# Designing an antibody Fv against a Sel1 repeat protein

This site asks one antibody to match several kinds of chemistry: nonpolar side chains exposed on helices, acidic and basic groups scattered among them, and a C-terminal loop with backbone available for hydrogen bonding. Any polar group buried on binding needs a partner to replace the water it loses. The target is a Sel1 repeat family protein from Gammaproteobacteria, or possibly one domain of it.

Target sequence: MVSQAIKARNDYLRGRRLETGDGCPVDLVFAAYFYRRAALRGLAEAQHALGFLYATGQGVTLNETMAVHWFEAAARQNQVSAQHNLGVMYAEGRGVPRNEEIAVRWFYQAALGGSAEAREWLARCEPGQAIGNNP

Starting Fv: VH: EVQLVQSGAEVKKPGASVKVSCKASGYTSTLHLMHWVRQAPGQGLEWIGGINFRFSLTKYRRKFQGRVTMTADTSTSTVYMELSSLRSEDTAVYYCTRDGDKDSEYPFAYWGQGTLVTVSS VL: DVQVTQSPSSLSASVGDRVTITCRSSQSHNFFRSESYTSWYLHKPGKAPQLLIYGNDNRASGVPDRFSGSGSGTDFTLTISSLQPEDFATYYCLQEGATAPTFGQGTKVEIK

Structure prediction before any mutation:
């Protein structure tokens, strides 16, 4: 509820300061710790941030299966960056078996939310299809 | 040349629904995406949501969730936006718009002519 | 929830003036790890909006070079270096990339 949302946001912001070194030394291990606390409370931004750390092995041991788990949680809450990253994981078979159909669907969700990266991917991999034209 | 042609103006009473169409023609190579944006009198532009033609995947602005439905008919290259439970503040010009051709970096490059929806008792 | 605020809401200017319009996203922290992209549109009564700037600082095809975009973080700027008679219009920013596309409330540029 409101109290849980405030706790999650405070933990997320603390994780972000630790990850970027804003007012403190960078500490990716503690950044991951605070992101995990916020992610478990359902904050989509923290779920995405934690997934990113798992996908890159920063502050945690690299684990693409866990990255997919957290990206999916955030993506289902319409977190645009997580939708794009989940699309990448499926397109490349990282942490999940490769599946371009699933990847394309997540990229379209990200593009609808304004992801330039997802729009660029779709433009390269789905060449034009005329709308309203009949061959 | 991409063209977006919308259905004509509508007058509705509070509590009714309106369905606006947007027919695309010309070559539209990018993304199978269409968005809806409105402008109420004396107000700015407001994104309502968008739809992917291929999978009919939709995304709506939170304030419209539950009142808006977007659908597509790929056989006629037409998208529809239906807004239910109309209120006087829904009086606006409704635009369909899509991203630029072959360049995903051109957001909302093509626009329909707009459809005036008037909600009055 | 991202909120986008333009400043000023309106301004009066003469042909030849330099005009600066700012676009500021709210203090919502939805942008961490995602790049925010700002686009700028010109809108005249009775016409559909026209894209001027995309990707923060890129001019759309056919847009005169008196239009430029800049900015970082939560603050983005549209500059018209020398206002022309055809530039009297309402200008909107659009922010994308981390959440749903969101327009600013608009800036009306009127002739002095």
């Amino acid at each position: 509820m409101v109290s849980q949302a405030i706790k999650a946001r405070n933990d997320y912001l603390r994780g972000r300061r630790l990850e970027t070194g804003d007012g403190c030394p960078v500490d990716l291990v503690f950044a991951a710790y605070f992101y995990r606390r916020a992610a478990l409370r359902g904050l989509a931004e923290a779920q995405h941030a934690l997934g990113f750390l798992y996908a890159t092995g920063q502050g945690v041991t690299l684990n693409e299966t866990m990255a997919v788990h957290w990206f999916e949680a955030a993506a289902r809450q319409n977190q645009v960056s997580a939708q794009h990253n989940l699309g990448v994981m499926y397109a490349e078979g990282r942490g999940v078996p490769r599946n371009e159909e699933i990847a394309v669907r997540w990229f379209y969700q990200a593009a609808l939310g304004g992801s330039a990266e997802a729009r660029e991917w779709l433009a390269r991999c789905e060449p034009g299809q005329a709308i309203g034209n009949n061959p | 040349e991409v063209q977006l042609v919308q259905s004509g103006a509508e007058v509705k009473k509070p509590g009714a629904s309106v369905k606006v169409s947007c027919k695309a023609s010309g070559y539209t190579s990018t993304l199978h995406l269409m968005h809806w944006v409105r402008q109420a009198p004396g107000q700015g532009l407001e994104w309502i949501g968008g739809i992917n033609f291929r999978f009919s995947l939709t995304k709506y602005r939170r304030k419209f969730q539950g009142r808006v439905t977007m659908t597509a008919d790929t056989s006629t290259s037409t998208v529809y936006m239906e807004l239910s439970s109309l209120r006087s503040e829904d009086t606006a010009v409704y635009y369909c718009t899509r991203d630029g051709d072959k360049d995903s970096e051109y957001p909302f490059a093509y626009w329909g002519q707009g459809t005036l929806v008037t909600v009055s008792s | 929830d991202v909120q986008v605020t333009q400043s000023p809401s309106s301004l009066s200017a003469s042909v030849g003036d330099r005009v600066t319009i700012t676009c500021r996203s709210s203090q919502s922290h939805n942008f961490f790890r995602s790049e925010s992209y700002t686009s700028w549109y010109l809108h005249k009564p009775g016409k559909a909006p026209q894209l001027l700037i995309y990707g923060n600082d890129n001019r759309a095809s056919g847009v005169p070079d008196r239009f430029s975009g800049s900015g970082s973080g939560t603050d983005f700027t549209l500059t018209i270096s020398s206002l022309q008679p055809e530039d009297f219009a309402t200008y909107y920013c659009l922010q994308e990339g981390a959440t749903a596309p969101t327009f600013g409330q608009g800036t009306k540029v009127e002739i002095k």

All structures and effects on binding described here are computed, not measured. HC and LC mark the antibody's heavy and light chains, and numbering runs sequentially along each chain. Each design is built on, and compared with, the best one so far, called the parent sequence.

Design 1. With HC S29Y and LC F32Q, predicted engagement of the target stays about the same. LC F32 rests against target E19 and T20, whereas the glutamine only grazes target H48 and S81. HC position 29 skims the target's C-terminal loop as either serine or tyrosine. Elsewhere, HC K59 gains a hydrogen bond to target N78 and HC Y27 leaves target A130, so gains and losses may cancel. Neither substitution is kept.

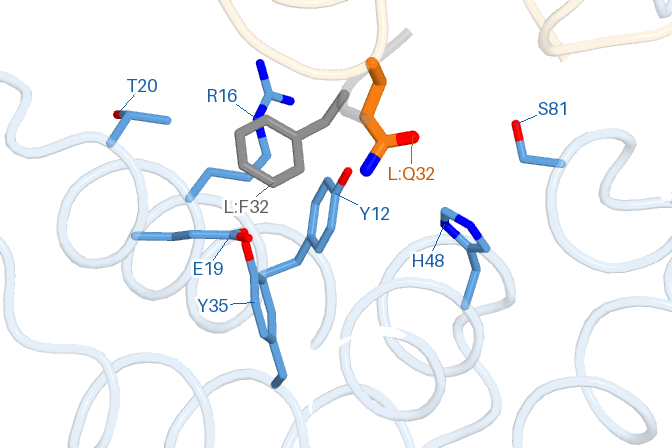
LC F32Q, with the old side chain gray, the new one orange, and target residues including E19, T20, H48 and S81 blue. The close-ups each come from a single predicted structure, whose polar contacts are dashed; only those that persist from model to model count as bonds in the text.

Design 2. Pairing HC G50Y with HC S104Q brings a large predicted regression from the parent sequence. In the parent, HC G50 sits at the edge of target L112, while HC S104 lies against target R119 and hydrogen-bonds to it through the serine's backbone. The variant cannot be placed reliably, so crowding by the larger side chains is only a guess. The parent stays.

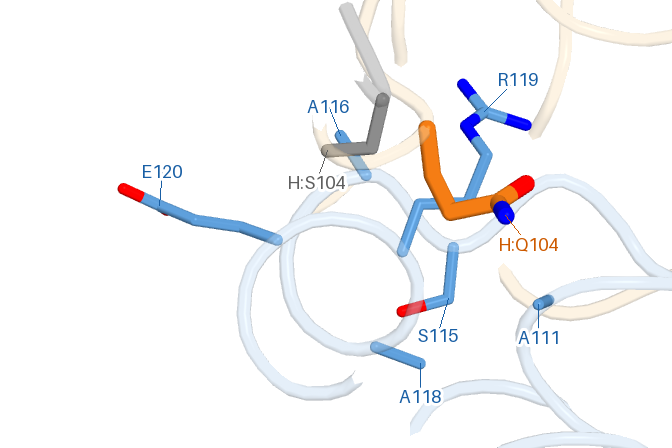
HC S104Q overlaid on the parent's pose, near target A116, R119 and E120.

Design 3. For HC K59D with LC R33Y, we'd expect far weaker binding than the parent's. HC K59 hydrogen-bonds to target Q83 and the Q109 backbone and lies across L112 and G113, a reach that short, acidic aspartate is unlikely to match. LC R33 forms a salt bridge with target E19, which neutral tyrosine cannot do. Either loss could matter, but no dependable complex emerges, and both substitutions are dropped.

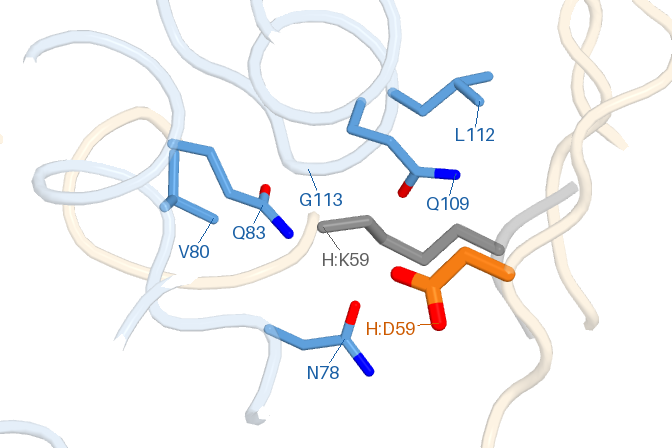
HC K59D overlaid on the parent's pose, among target Q83, Q109, L112 and G113.

Design 4. The mutant carrying HC L57P and LC F32S should bind much less avidly than the parent. The original side chains cover target R105 (HC L57) and target E19 and T20 (LC F32). Proline may distort CDR-H2, and serine gives up the ring's broad surface, though the variant's position is too uncertain to confirm either explanation. Neither is retained.

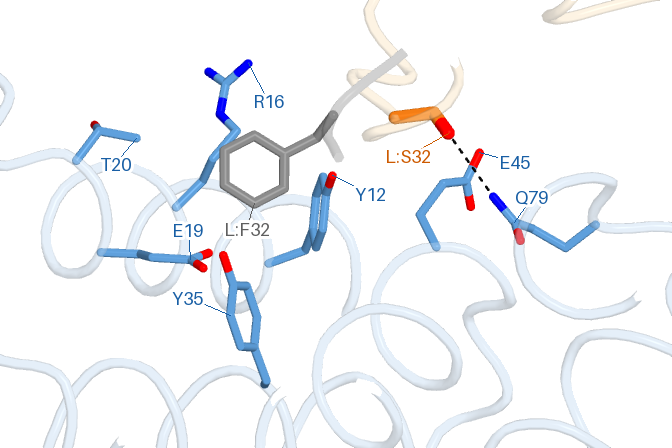
LC F32S with target R16, E19, T20 and Y35.

Design 5. With HC G26H and HC G50P, modelled engagement wanes sharply. The parent's HC G26 backbone hydrogen-bonds to target N133, and HC G50 just reaches target L112; the variant has no trustworthy placement. Glycine permits backbone angles that other residues disfavor, so these positions may matter for loop shape. The parent is unchanged.

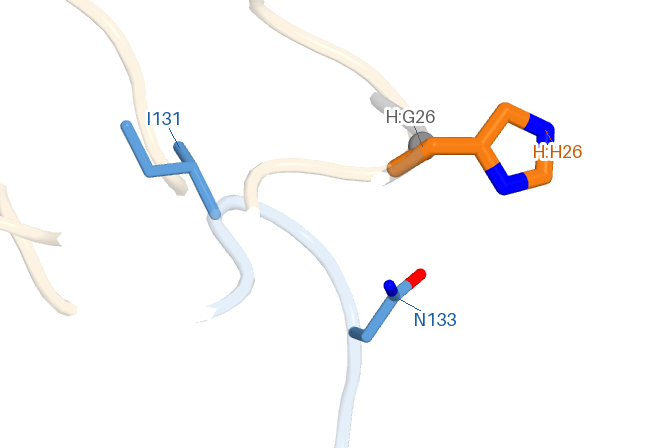
HC G26H overlaid on the parent's pose, beside target I131 and N133.

Design 6. HC S29F plus LC S34N marks a steep predicted decline from the parent sequence. HC S29 makes only glancing contact, while LC S34 hydrogen-bonds to target S81. An aromatic residue at HC position 29 is tolerated in design 1, so suspicion leans toward the asparagine, but the variant yields no reliable structure to check. Both are discarded.

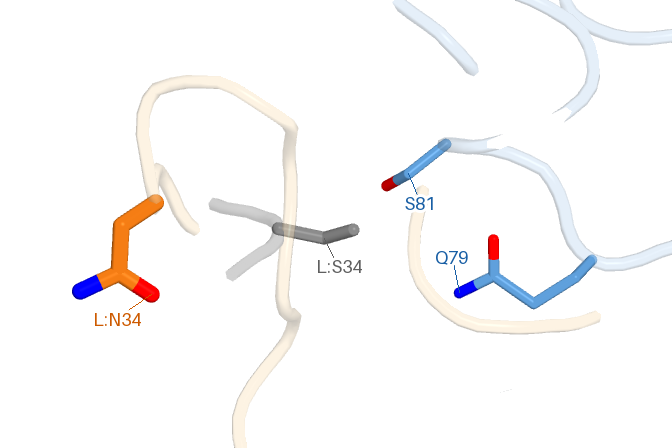
LC S34N overlaid on the parent's pose, near target Q79 and S81.

Design 7. For HC L31S with LC H29I, we'd expect far stronger binding than the parent's. HC L31 presses against target R119 and L122, whereas serine only brushes target Y108, E126 and G128. LC position 29 goes from no consistent contact to a light touch on target E45, and HC K59 gains a hydrogen bond to target N78. That bond also appears in design 1 without a net benefit, so these contacts explain the gain poorly. Perhaps the smaller residue lets CDR-H1 settle better, but neither substitution is tested alone. Both enter the new parent sequence.

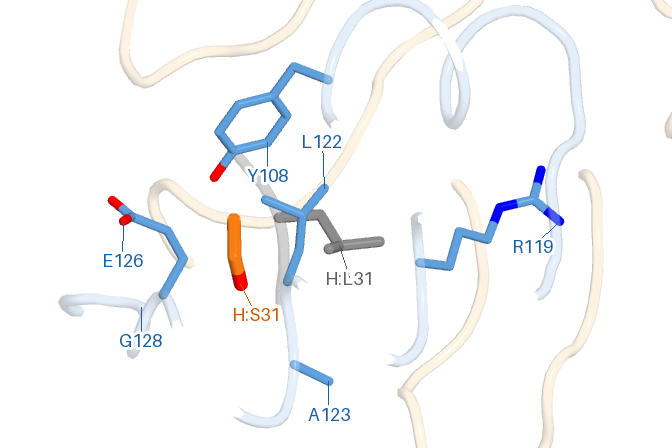
HC L31S among target Y108, R119, L122, E126 and G128.

Design 8. The mutant with HC T30G and LC N30V should bind far less avidly than this new parent. HC T30 hydrogen-bonds to the backbone of target Q129 through both its own backbone and its hydroxyl, and it leans on target I131. Glycine merely grazes target A123, and neighboring HC T28 loses its backbone bond and packing with target I131. LC V30 finds a new contact on target R16, apparently too little to offset the loosened hold on the C-terminal loop. The pair is dropped.

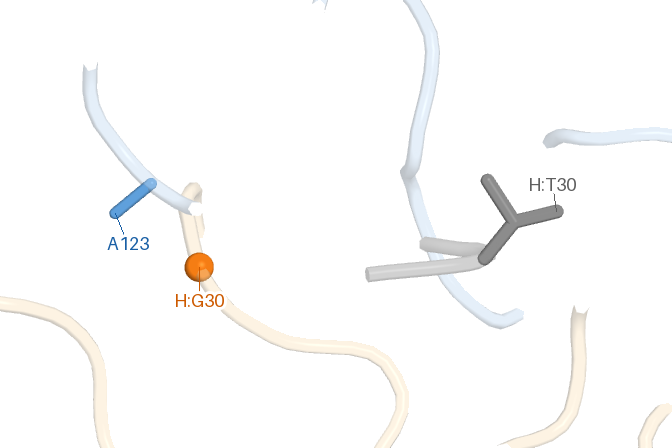
HC T30G near target A123, with the parent overlaid on the variant's pose.

Design 9. With HC S31W and HC R54Y, predicted engagement falls steeply. The tryptophan settles against target A123. The tyrosine preserves the arginine's contact with target Y108 but forfeits its salt bridge to target E126. The lost charge pair may be responsible, as may renewed bulk at HC position 31, which would agree with design 7. The parent stands.

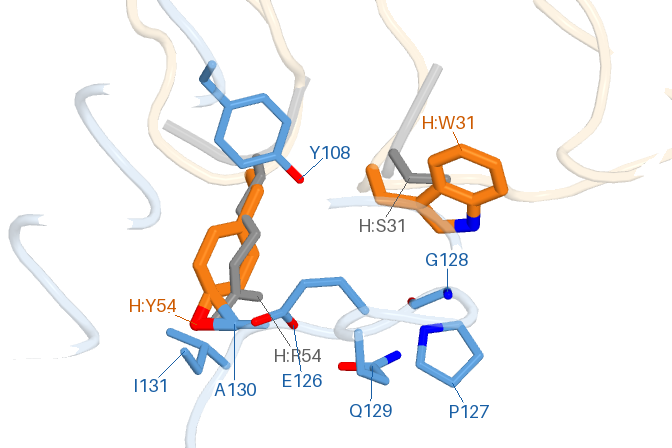
HC S31W and HC R54Y with target Y108 and the stretch from E126 to I131.

Design 10. Combining HC H35K and HC P107Q gives a major computed setback relative to the parent. HC H35 normally meets target L112, and HC P107 lightly touches target R119. A charged lysine beside a nonpolar leucine could be costly, and removing proline could loosen CDR-H3, but no credible binding geometry is available to distinguish these ideas. Neither is carried forward.

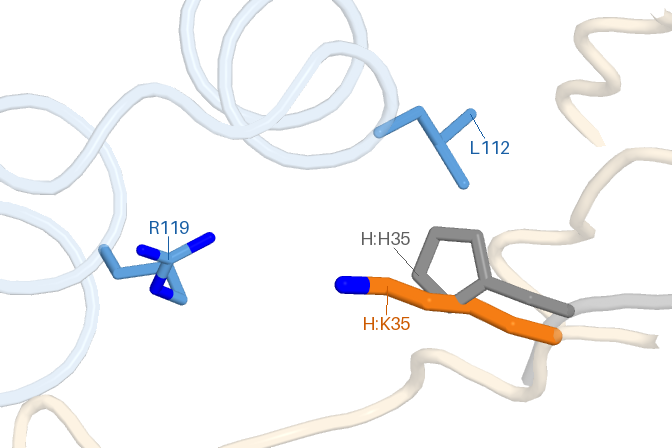
HC H35K with target L112 and R119.

Design 11. For HC T30N with HC G50A, we'd expect much weaker binding than the parent's. Asparagine may fail to reproduce threonine's combination of a hydroxyl for target Q129 and a methyl for target I131. Alanine adds very little bulk near target L112, yet this variant, like both earlier ones lacking HC G50, cannot be positioned with confidence. That pattern suggests a need for glycine, although a second substitution is present each time. The parent is kept.

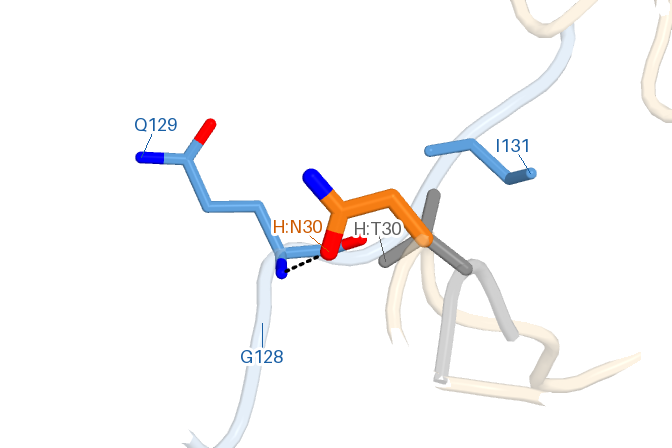
HC T30N beside target G128, Q129 and I131.

Design 12. The mutant bearing HC G26L and HC H35Y should bind far more weakly than the parent. The tyrosine still contacts target L112, and LC G97 gains a backbone hydrogen bond with target G114. However, HC position 26 loses its faint contact with target N134, HC Y27 leaves target A130, and HC T28 releases target I131. Disturbance of CDR-H1 is a plausible cause, and both substitutions are set aside.

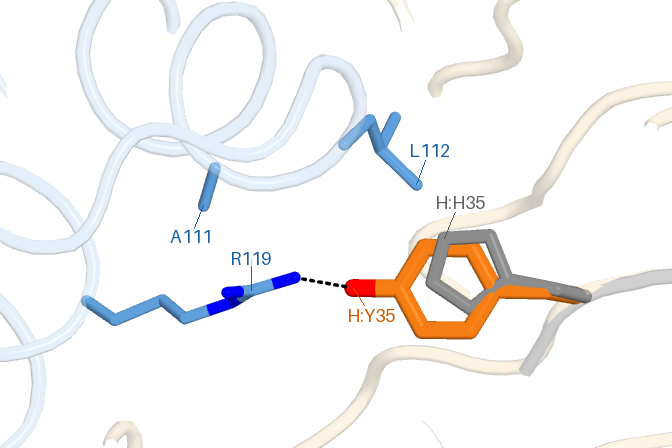
HC H35Y with target A111, L112 and R119.

Design 13. With LC G97Q and LC T99Y, modelled engagement drops greatly. Locally the change looks attractive: where threonine only skims the surface, tyrosine hydrogen-bonds to target E45 and lies against E45, N78 and Q79. LC position 97 remains a marginal contact. Across the interface, though, HC Y27 and T28 lose target A130 and I131. Added bulk in CDR-L3 may shift the whole Fv, which is why new contacts must be weighed against distant losses. The parent remains.

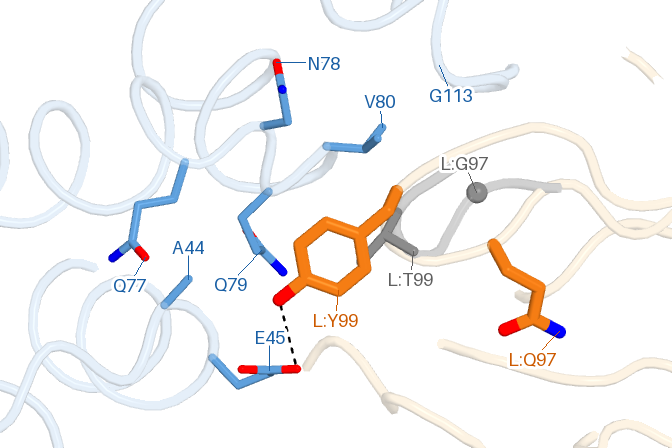
LC T99Y and LC G97Q among target E45, N78, Q79, V80 and G113.

Design 14. HC H35I with LC P101T is predicted to be a large step back from the parent sequence. HC H35 and LC P101 cover adjacent target residues, L112 and G113. Two beta-branched replacements may fit this shared surface badly, but the modelled complex is too uncertain to show how. Neither is adopted.

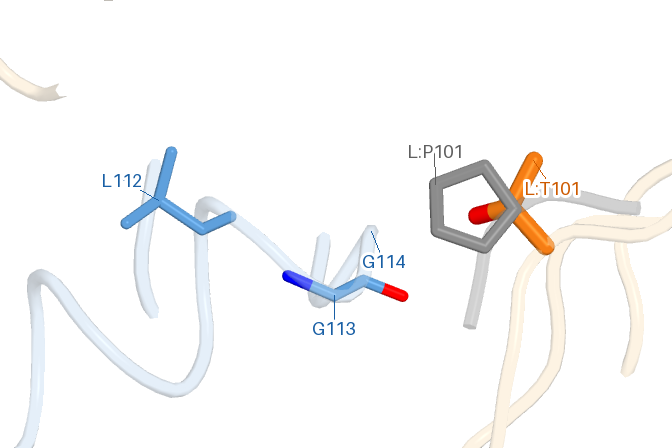
LC P101T overlaid on the parent's pose, beside target L112, G113 and G114.

Design 15. For HC Y27F with HC F53M, we'd expect binding far below the parent's. Both substitutions look conservative, yet HC position 27 loses target A130 and HC position 53 loses target I131. The backbone bonds from HC T28 and T30 to the same loop also disappear. A new hydrogen bond from LC S28 to target R16 seems insufficient compensation, and the parent is retained.

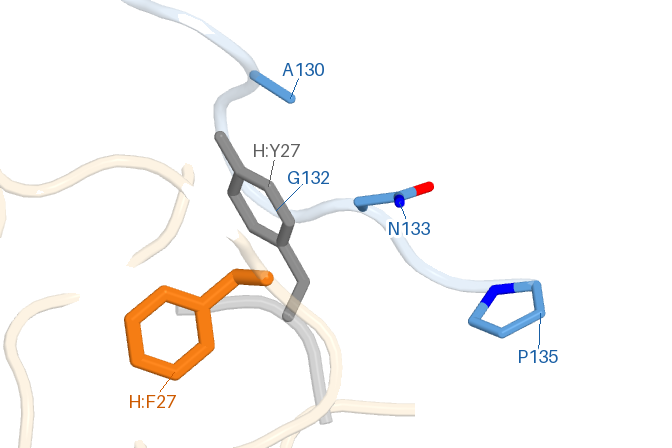
HC Y27F with target A130, G132, N133 and P135.

Design 16. The mutant with LC F32H and LC A98S should bind more avidly than the parent. In this parent, LC F32 rests on target F52. Histidine keeps that contact, adds packing with target E19, H48 and A49, and hydrogen-bonds to E19. A polar ring may suit this partly aromatic, partly acidic patch, offering a flat face that the earlier glutamine and serine lack. At LC position 98, a slight touch on target V80 becomes a backbone-to-backbone hydrogen bond, while LC R33 trades its contact with target F52 for a salt bridge to target E117. The substitutions' contributions cannot be separated, and both are kept.

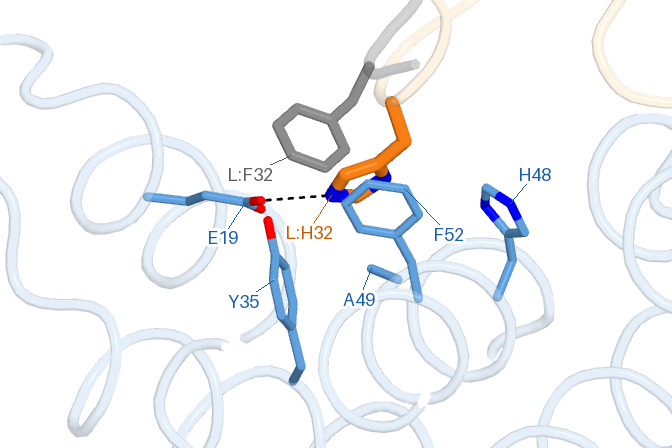
LC F32H among target E19, Y35, H48, A49 and F52.

Design 16 is the best overall. It carries HC L31S and LC H29I, F32H and A98S, has a confidently modelled interface, and is predicted to bind far better than the starting Fv.

Final Fv: VH: EVQLVQSGAEVKKPGASVKVSCKASGYTSTSHLMHWVRQAPGQGLEWIGGINFRFSLTKYRRKFQGRVTMTADTSTSTVYMELSSLRSEDTAVYYCTRDGDKDSEYPFAYWGQGTLVTVSS VL: DVQVTQSPSSLSASVGDRVTITCRSSQSINFHRSESYTSWYLHKPGKAPQLLIYGNDNRASGVPDRFSGSGSGTDFTLTISSLQPEDFATYYCLQEGSTAPTFGQGTKVEIK

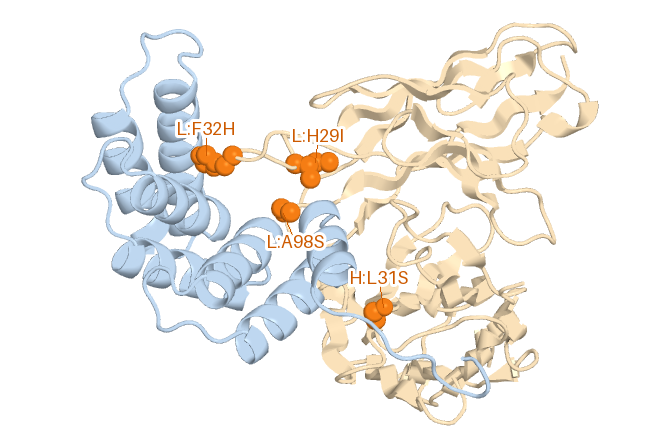
The final complex, with the target pale blue, the binder pale orange, and side chains that differ from the start as orange spheres.

The predictions favor a binder that holds the target's C-terminal loop and helices together. On the loop, HC T28 and T30 pair with the backbone of target I131 and Q129, supported by aromatic HC Y27 and F53. On the helices, nonpolar HC L33 and F55 cover target Y108, while HC H35 and LC P101 meet target L112 and G113. Long basic side chains supply polar links: HC K59 to target N78, Q83 and Q109, HC R54 to target E126, and LC R33 to target E117.

Because substitutions come in pairs, preferences at single positions remain inferences. The predictions favor small serine at HC 31 alongside isoleucine at LC 29, and a hydrogen-bonding ring at LC 32 alongside serine at LC 98. They disfavor replacing HC G26, G50 or H35, removing those basic side chains, and adding bulky CDR-L3 contacts at the expense of the heavy chain's hold on target I131.